The target is an integron gene cassette protein from Pseudomonas.

Target sequence: MEAVMKLKILALCSLALASTMATAESLSEMYPGPWRSGPSQSITKALAEQGVEGCKKYRYRVAAKSESEFLVYCYRGGDAKSAYMVWPNIHKVLGPYQPDSSL

Starting antibody Fv, numbered sequentially along each chain: VH: EVQLVQSGAEVKKPGSSVKVSCKASGGTSRVYVDSWVRQAPGQGLEWMGGILKTMGHINYAQKFQGRVTITADESTSTAYMELSSLRSEDTAVYYCAREEFSPDGLRPSWGQGTLVTVSS VL: NFMLTQPHSVSESPGKTVTISCTRSSGNIAHSSVYWYQQRPGSAPTTVIYRDNERPSGVPDRFSGSIDSSSNSASLTISGLKTEDEADYYCQSDDRSTNQVVFGGGTKLTVL

Predicted complex (target, then binder):
């Protein structure tokens, strides 16, 4: 068990087998929703710190695996125009990306 | 820690193409950016492009637009960079690098490099 | 796009402190994350600083980064210099409007 600790931890390692069967986790599985309307103080601060422009109106989703990770869609004229991934607790913003219309 | 292992060195003729692979293991994050950076002999680092598969985003350096193709195969945890229409000045070591993003911070990793020699 | 300018070389004695500058030609350096990479001869680069002043796991705390908005520059500071710190050092920043990544020209650190 100790020499194989990288592959499994206990007899309950069924999750390791699930990872060998995984296809890429979809965006909706990573960020299941619901959509929440901004502003959030922490998200808005992170966007400003990183010089993000054009994101005065936004909606966001919380990541399934972390309450500190967000998918943010910035809106103009009623349409989502850009997407960002935001981690306010570590002051990190990725983007801009193209919003996925299926969300 | 993510470990990045690249494909072996290649010798290519001018006008041909090369495709370098970068296989990742040990990663724990679903969100990461894979980047390609090259270094000609005696020169500095030069960014070629990157991919964030989660968002369907591929970004190329303007210098390489039209000659470089970056792809990823999530089922094998392998990223690829293909450079076409090779010239002698494309002789370089090609690196892949990954940045994993998690609530605990950013975890960067670099591959060992792949020497591509373009000669007649 | 913009340029990142680094001194070509710097040198300092073991145990001392060295600072390597990285000046951005246009745009606000504080509005992007600055990375620093170390490359020993014959080796792949390693990341020593990300997000301006954060260290990846395993990087000694004698490596630190900072941003000076007034000079539009970043700095890598290495205190308690050791001979194994002799390497090339590169800064990196990005242009969020064009999604282009730019490396500095590199600085050769000699530890005498």
């Amino acid at each position: 068990m100790e020499a194989v600790m990288k592959l499994k931890i206990l007899a309950l390692c069924s999750l390791a087998l699930a990872s060998t069967m995984a296809t890429a986790e979809s965006l909706s599985e990573m960020y299941p929703g619901p959509w929440r309307s901004g502003p959030s103080q922490s998200i808005t601060k992170a966007l400003a710190e990183q010089g993000v422009e054009g994101c005065k109106k936004y909606r966001y989703r919380v990541a399934a695996k972390s309450e500190s990770e967000f998918l943010v869609y910035c809106y103009r004229g009623g349409d989502a125009k850009s997407a960002y991934m935001v981690w306010p607790n570590i002051h990190k913003v990725l983007g801009p990306y193209q919003p996925d219309s299926s969300l | 820690e993510v470990q990045l292992v690249q494909s072996g060195a290649e010798v290519k003729k001018p006008g041909s193409s090369v495709k370098v692979s970068c296989k990742a293991s040990g990663g724990t994050s679903r969100v990461y950016v894979d980047s390609w950076v090259r270094q000609a002999p005696g020169q500095g680092l030069e960014w070629m492009g990157g991919i964030l598969k989660t968002m369907g985003h591929i970004n190329y350096a303007q210098k390489f637009q039209g000659r470089v193709t970056i792809t990823a195969d999530e089922s094998t945890s392998t990223a690829y960079m293909e450079l076409s229409s090779l010239r002698s000045e494309d002789t370089a070591v090609y690196y892949c690098a990954r940045e994993e993003f998690s609530p605990d911070g950013l975890r960067p990793s670099w591959g060992q490099g792949t020497l591509v020699t373009v000669s007649s | 796009n913009f340029m990142l300018t680094q001194p070509h070389s710097v040198s300092e004695s073991p145990g001392k402190t060295v600072t390597i500058s990285c000046t951005r030609s246009s745009g606000n350096i504080a509005h992007s994350s600055v990375y620093w990479y170390q490359q020993r001869p014959g080796s792949a680069p390693t990341t020593v600083i990300y997000r301006d002043n954060e260290r990846p796991s395993g990087v000694p705390d004698r490596f630190s980064g900072s941003i000076d908005s007034s000079s539009n520059s970043a700095s890598l500071t290495i205190s308690g210099l050791k001979t194994e710190d002799e390497a090339d050092y590169y800064c990196q920043s990005d242009d969020r409007s064009t999604n282009q990544v730019v490396f500095g020209g590199g600085t050769k650190l000699t530890v005498l």

Every structure and binding outcome here is predicted; none has been measured.

## Step 1

VH D104 grazes target I90, and VL Y35 hydrogen-bonds to target K92. Should I expect VH D104T/VL Y35T to leave binding intact, or change it?

Result: Change it, for the worse, in the prediction. No reliable pose emerges. Threonine may be too short to reach target K92.

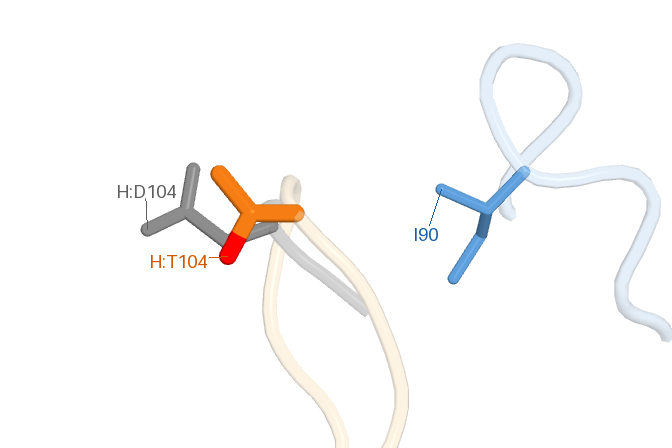
VH D104T on the parent pose near target I90, with the old side chain gray, the new orange and target residues blue. Dashes in these pictures mark polar contacts in a single prediction; the discussion ignores those that don't recur across predictions.

## Step 2

VH H57 contacts target Y97, and VL R51 meets target I90 and H91. Is VH H57M/VL R51T likely to make the binder stickier?

Result: No, predicted binding is about unchanged. The pose shifts and VH R30 leaves target M30, but VH M57 keeps target Y97. VL T51 may compensate, hydrogen-bonding to the target's I90 backbone and touching K92.

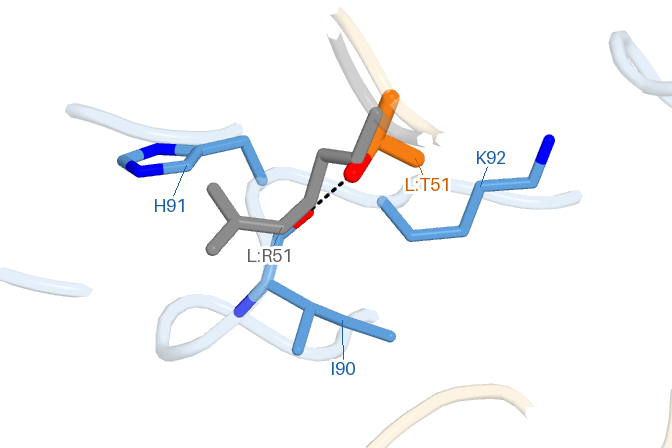
VL R51T in the new pose, with target I90, H91 and K92.

## Step 3

VH T54 touches target M30 and M85. VL R96 hydrogen-bonds to the target backbone at Q50 and G95 and rests against V52. VH T54P/VL R96L: good idea or bad idea for binding?

Result: Bad idea; predicted binding drops sharply. The binder cannot be placed confidently. Leucine lacks arginine's side-chain hydrogen bonds, and proline may distort CDR-H2.

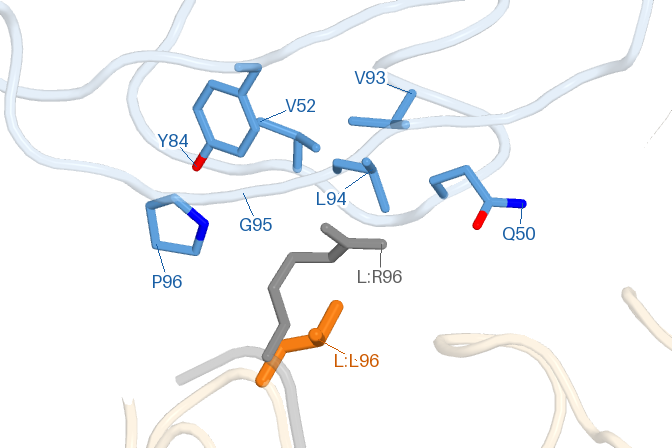
VL R96L on the parent pose, near target Q50, V52 and G95.

## Step 4

VL H31 lies against target Q50 and G51, near the backbone VL R96 holds. Should I expect VL H31L/R96L to preserve binding, or change it?

Result: Change it, much for the worse, as modelled. The pose is uncertain. Suspicion falls on the recurring VL R96L, though it is not isolated.

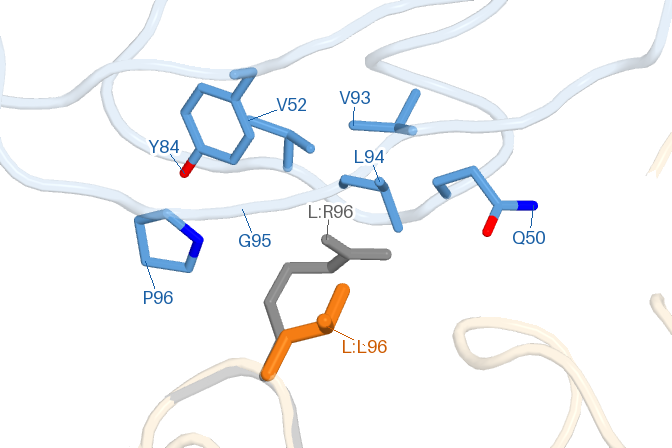
VL R96L on the parent pose, beside target Q50 and V93 to P96.

## Step 5

VH V31 contacts target M85 and W87, while VH M55 nestles among target L27, L71, M85 and Y97. Is VH V31D/M55V likely to make the binder stickier?

Result: No, it is predicted to be far less sticky. No dependable pose appears. This hydrophobic patch probably disfavors aspartate's charge, and valine may underfill it.

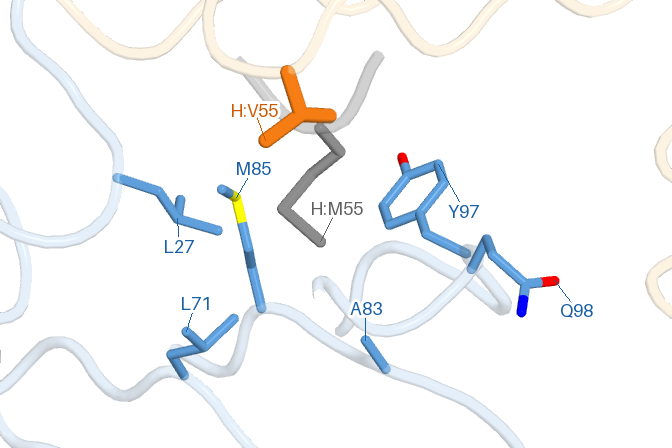
VH M55V on the parent pose, among target L27, L71, M85 and Y97.

## Step 6

VH R30 forms a salt bridge with target E25 and touches M30; VL R51 contacts target I90 and H91. VH R30D/VL R51W: good idea or bad?

Result: Bad idea; computed binding falls steeply. The placement is unresolved. Aspartate may repel target E25, and tryptophan may crowd its neighbors.

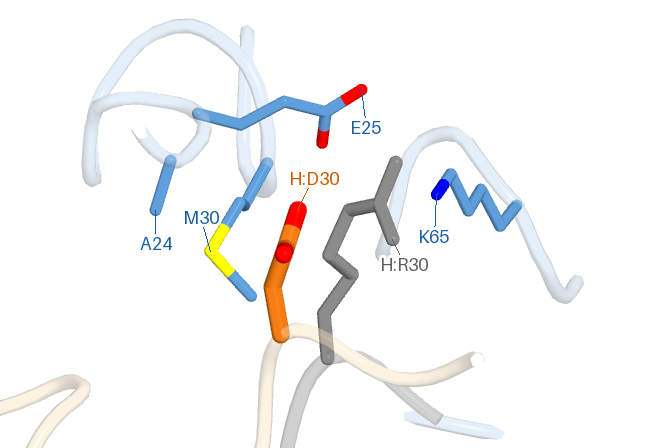
VH R30D with target A24, E25, M30 and K65.

## Step 7

VH S102 brushes target W87 and I90, and VL R96 bonds to target Q50 and G95. Should I expect VH S102F/VL R96K to leave binding intact?

Result: Yes, predicted binding stays about level. In a shifted pose, VL K96 hydrogen-bonds to the target's V93 backbone, while VH F102 skims target I90 and VH L106 gains contact there. A long, positive donor seems able to replace arginine.

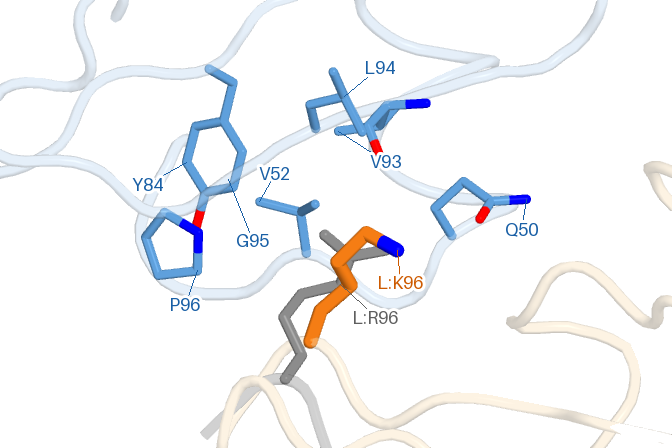
VL R96K with target Q50, V93 and G95.

## Step 8

The backbone of VH P103 hydrogen-bonds to target N89, and VL R96 reaches target Q50, V52 and G95. Is VH P103S/VL R96V likely to make the binder stickier?

Result: No, expect it to be less sticky. There is no trustworthy pose. Valine cannot replace arginine's bonds, and serine may loosen CDR-H3.

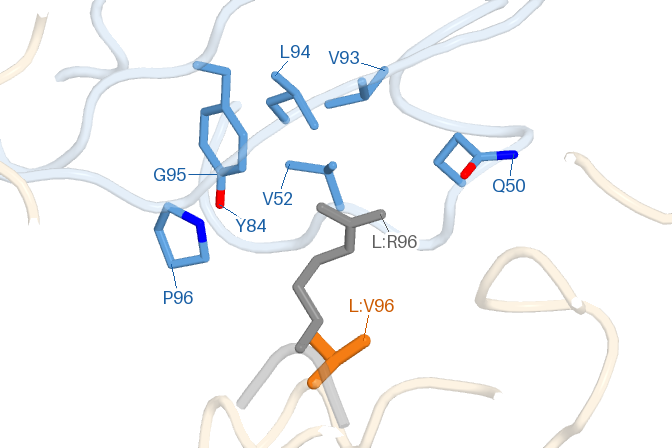
VL R96V on the parent pose, near target Q50, V52 and G95.

## Step 9

VH L52 and H57 both lean on target Y97. VH L52T/H57M: good idea or bad for binding?

Result: Bad idea; modelled binding drops. The geometry is uncertain. Since VH H57M is tolerated in step 2, losing leucine's bulk against the aromatic ring is the likelier cause.

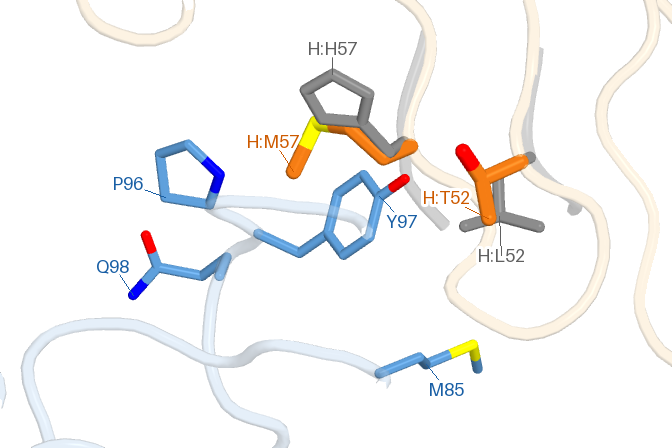
VH L52T/H57M on the parent pose, near target M85 and Y97.

## Step 10

VL A30 only skims target E49, while VL R96 holds the target backbone. Should I expect VL A30E/R96F to preserve binding, or change it?

Result: Change it, with a large predicted loss. No convincing pose forms. Glutamate may repel target E49, and phenylalanine's ring cannot supply arginine's hydrogen bonds.

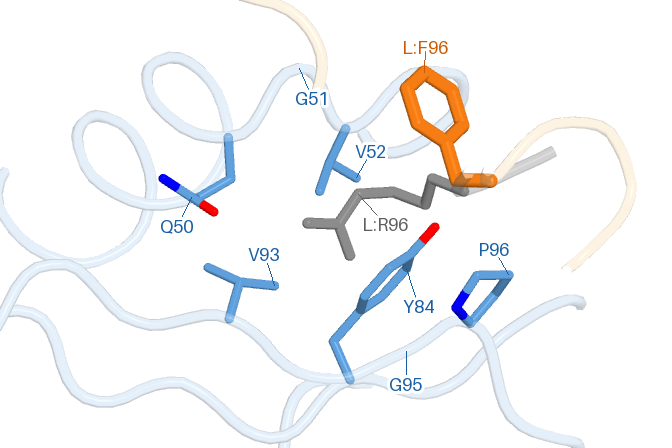
VL R96F on the parent pose, near target Q50, V52 and G95.

## Step 11

VH G56 has no consistent target contact, and VH H57 touches target Y97. Is VH G56R/H57N likely to make the binder stickier?

Result: Yes, it is predicted to be stickier, and it becomes the parent sequence. VH N57 keeps target Y97 and VH R56 finds no lasting partner, so the contacts do not explain the gain.

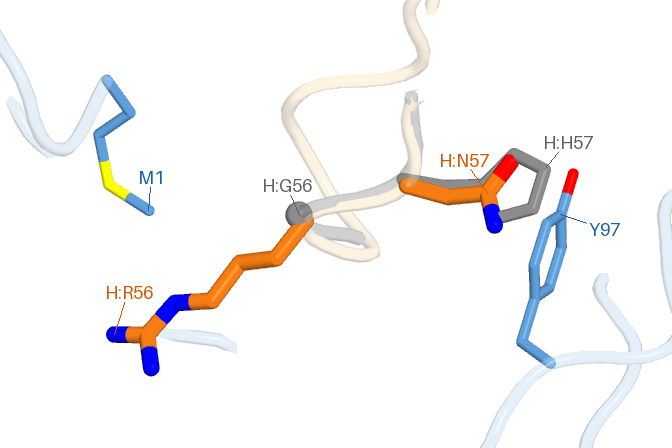
VH G56R/H57N in the new pose, with target M1 and Y97.

## Step 12

VH R56 lacks a steady partner. VL R96 now hydrogen-bonds to target Q50, V93 and G95 and touches V52 and P96. VH R56G/VL R96L: good idea or bad?

Result: Bad idea; predicted binding plunges. The pose is unreliable. Losing arginine's bonds probably matters, though the VH reversion may contribute.

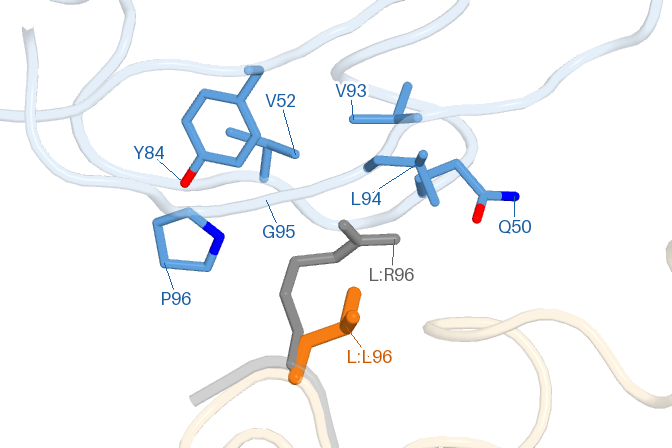
VL R96L on the parent pose, near target Q50, V93 and G95.

## Step 13

VH L52 contacts target Y97, and VL R96 bonds to target Q50, V93 and G95. Should I expect VH L52I/VL R96Q to leave binding intact, or change it?

Result: Change it, for the worse, as computed. VH I52 keeps target Y97, but VH M55 loses target L27. VL Q96 hydrogen-bonds to target Q50 without holding the backbone, a plausible cause.

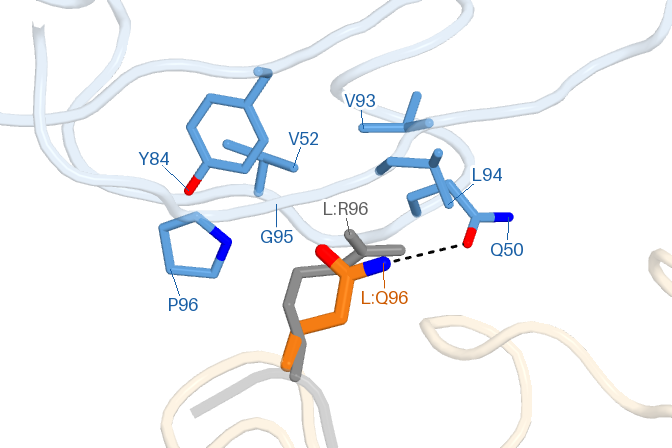
VL R96Q with target Q50, V93 and G95.

## Step 14

VH L52 sits against target Y97, while VH K53 makes no stable contact. Is VH L52I/K53R likely to make the binder stickier?

Result: No, expect little change. VH I52 retains target Y97, VH R53 stays unengaged, and VH M55 again loses target L27. This points to VL R96Q as the liability in step 13.

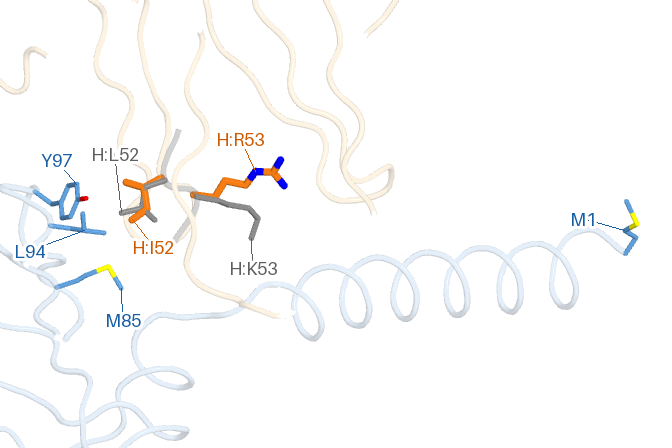
VH L52I/K53R with target M85, L94 and Y97.

## Step 15

VH T54 touches target M30 and M85, and VH G105 grazes target I90. VH T54V/G105D: good idea or bad?

Result: Good idea; predicted affinity rises, making this the parent sequence. Both positions keep their contacts, while VL R51 loses a salt bridge to target E49 and VL R96 leaves target P96. The contacts offer no clear explanation.

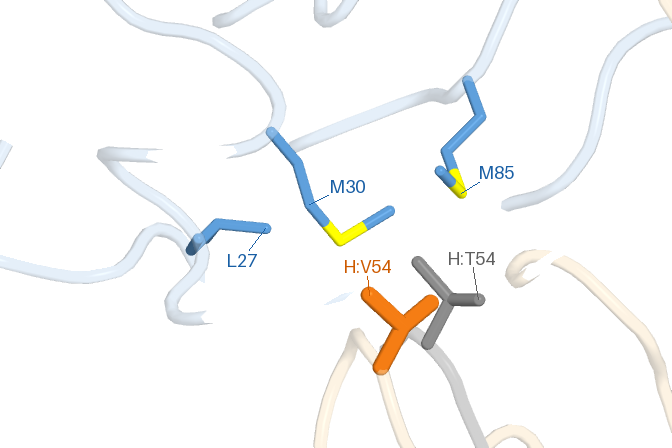
VH T54V with target L27, M30 and M85.

## Step 16

VH F101 lies against target W87, K92 and L94, and VL H31 against target Q50 and G51. Should I expect VH F101E/VL H31Y to preserve binding, or change it?

Result: Change it, greatly for the worse, in the prediction. The binder has no clear placement. Glutamate probably suits this largely hydrophobic surface poorly, and tyrosine may be too bulky.

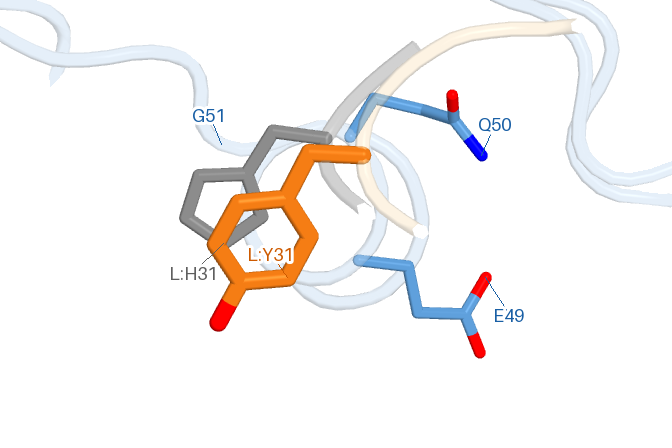
VL H31Y with target E49, Q50 and G51.

## Step 17

VH V54 contacts target M30 and M85, and VL N99 hydrogen-bonds to the target's P96 backbone. Is VH V54T/VL N99Q likely to make the binder stickier?

Result: Yes, it is modelled as stickier and becomes the parent sequence. VH T54 keeps only target M30, VL Q99 retains the backbone bond, and VH R30 gains contact with target K65. Glutamine's longer reach may help, but neither mutation is isolated.

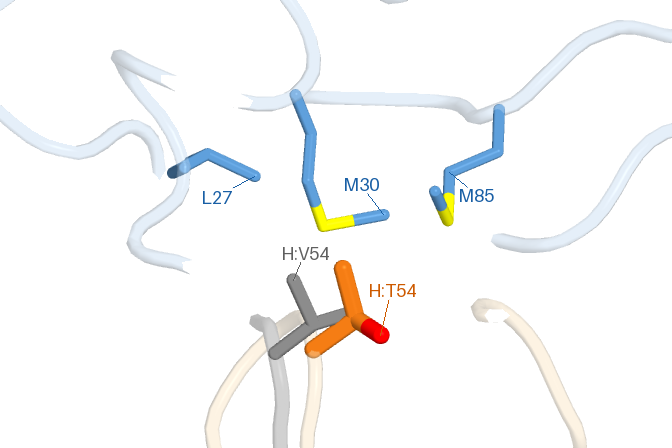
VH V54T with target L27, M30 and M85.

## Step 18

VH K53 has no regular partner, while VH F101 meets target W87, K92 and L94. VH K53P/F101V: good idea or bad?

Result: Neither, really. Predicted binding holds steady, and the parent sequence stays. VH P53 is unengaged and VH V101 keeps only target W87. Others may compensate: VH V33 reaches target L94, while VH L106 touches target K92 and VH E99 forms a salt bridge with it.

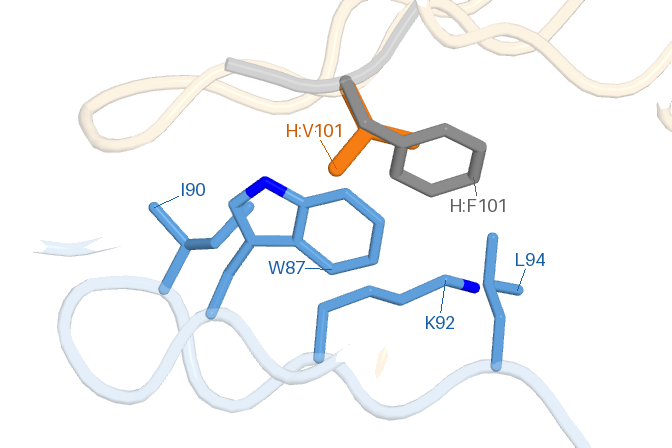
VH F101V with target W87, I90, K92 and L94.

## What does this target want?

The best design comes from step 17 and carries VH G56R/H57N/G105D and VL N99Q. It is predicted to bind far better than the start, with moderate confidence in its interface.

Final sequence: VH: EVQLVQSGAEVKKPGSSVKVSCKASGGTSRVYVDSWVRQAPGQGLEWMGGILKTMRNINYAQKFQGRVTITADESTSTAYMELSSLRSEDTAVYYCAREEFSPDDLRPSWGQGTLVTVSS VL: NFMLTQPHSVSESPGKTVTISCTRSSGNIAHSSVYWYQQRPGSAPTTVIYRDNERPSGVPDRFSGSIDSSSNSASLTISGLKTEDEADYYCQSDDRSTQQVVFGGGTKLTVL

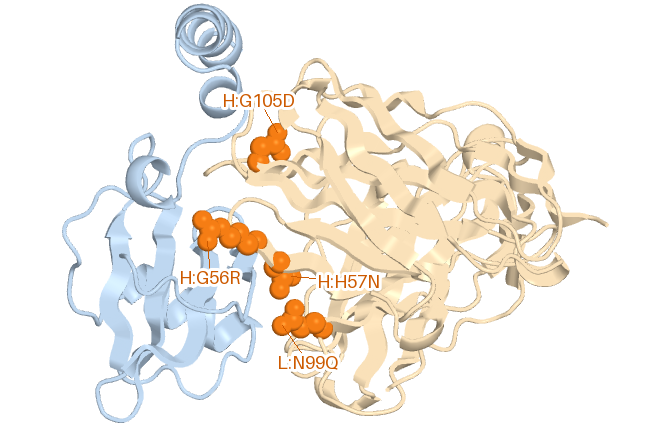
The final complex, with the target pale blue, the binder pale orange and side chains that differ from the start as orange spheres.

Mutations come in pairs throughout, so preferences at single positions are inferences. The clearest predicted preference is a long, positive hydrogen-bond donor at VL 96, where arginine holds the target backbone at Q50, V93 and G95. Lysine appears tolerated.

The predictions also favor hydrophobic side chains at VH 31, 52, 55 and 101, covering target L27, L71, M85, W87, L94 and Y97. Around these, they favor keeping VH R30 by target E25 and VL Y35 by target K92. The gains come from changes that leave this core in place, while VH 57 and VL 51 seem adaptable.

They argue against leucine, valine, phenylalanine or glutamine at VL 96, threonine at VH 52, and acidic residues at VH 30, 31 or 101.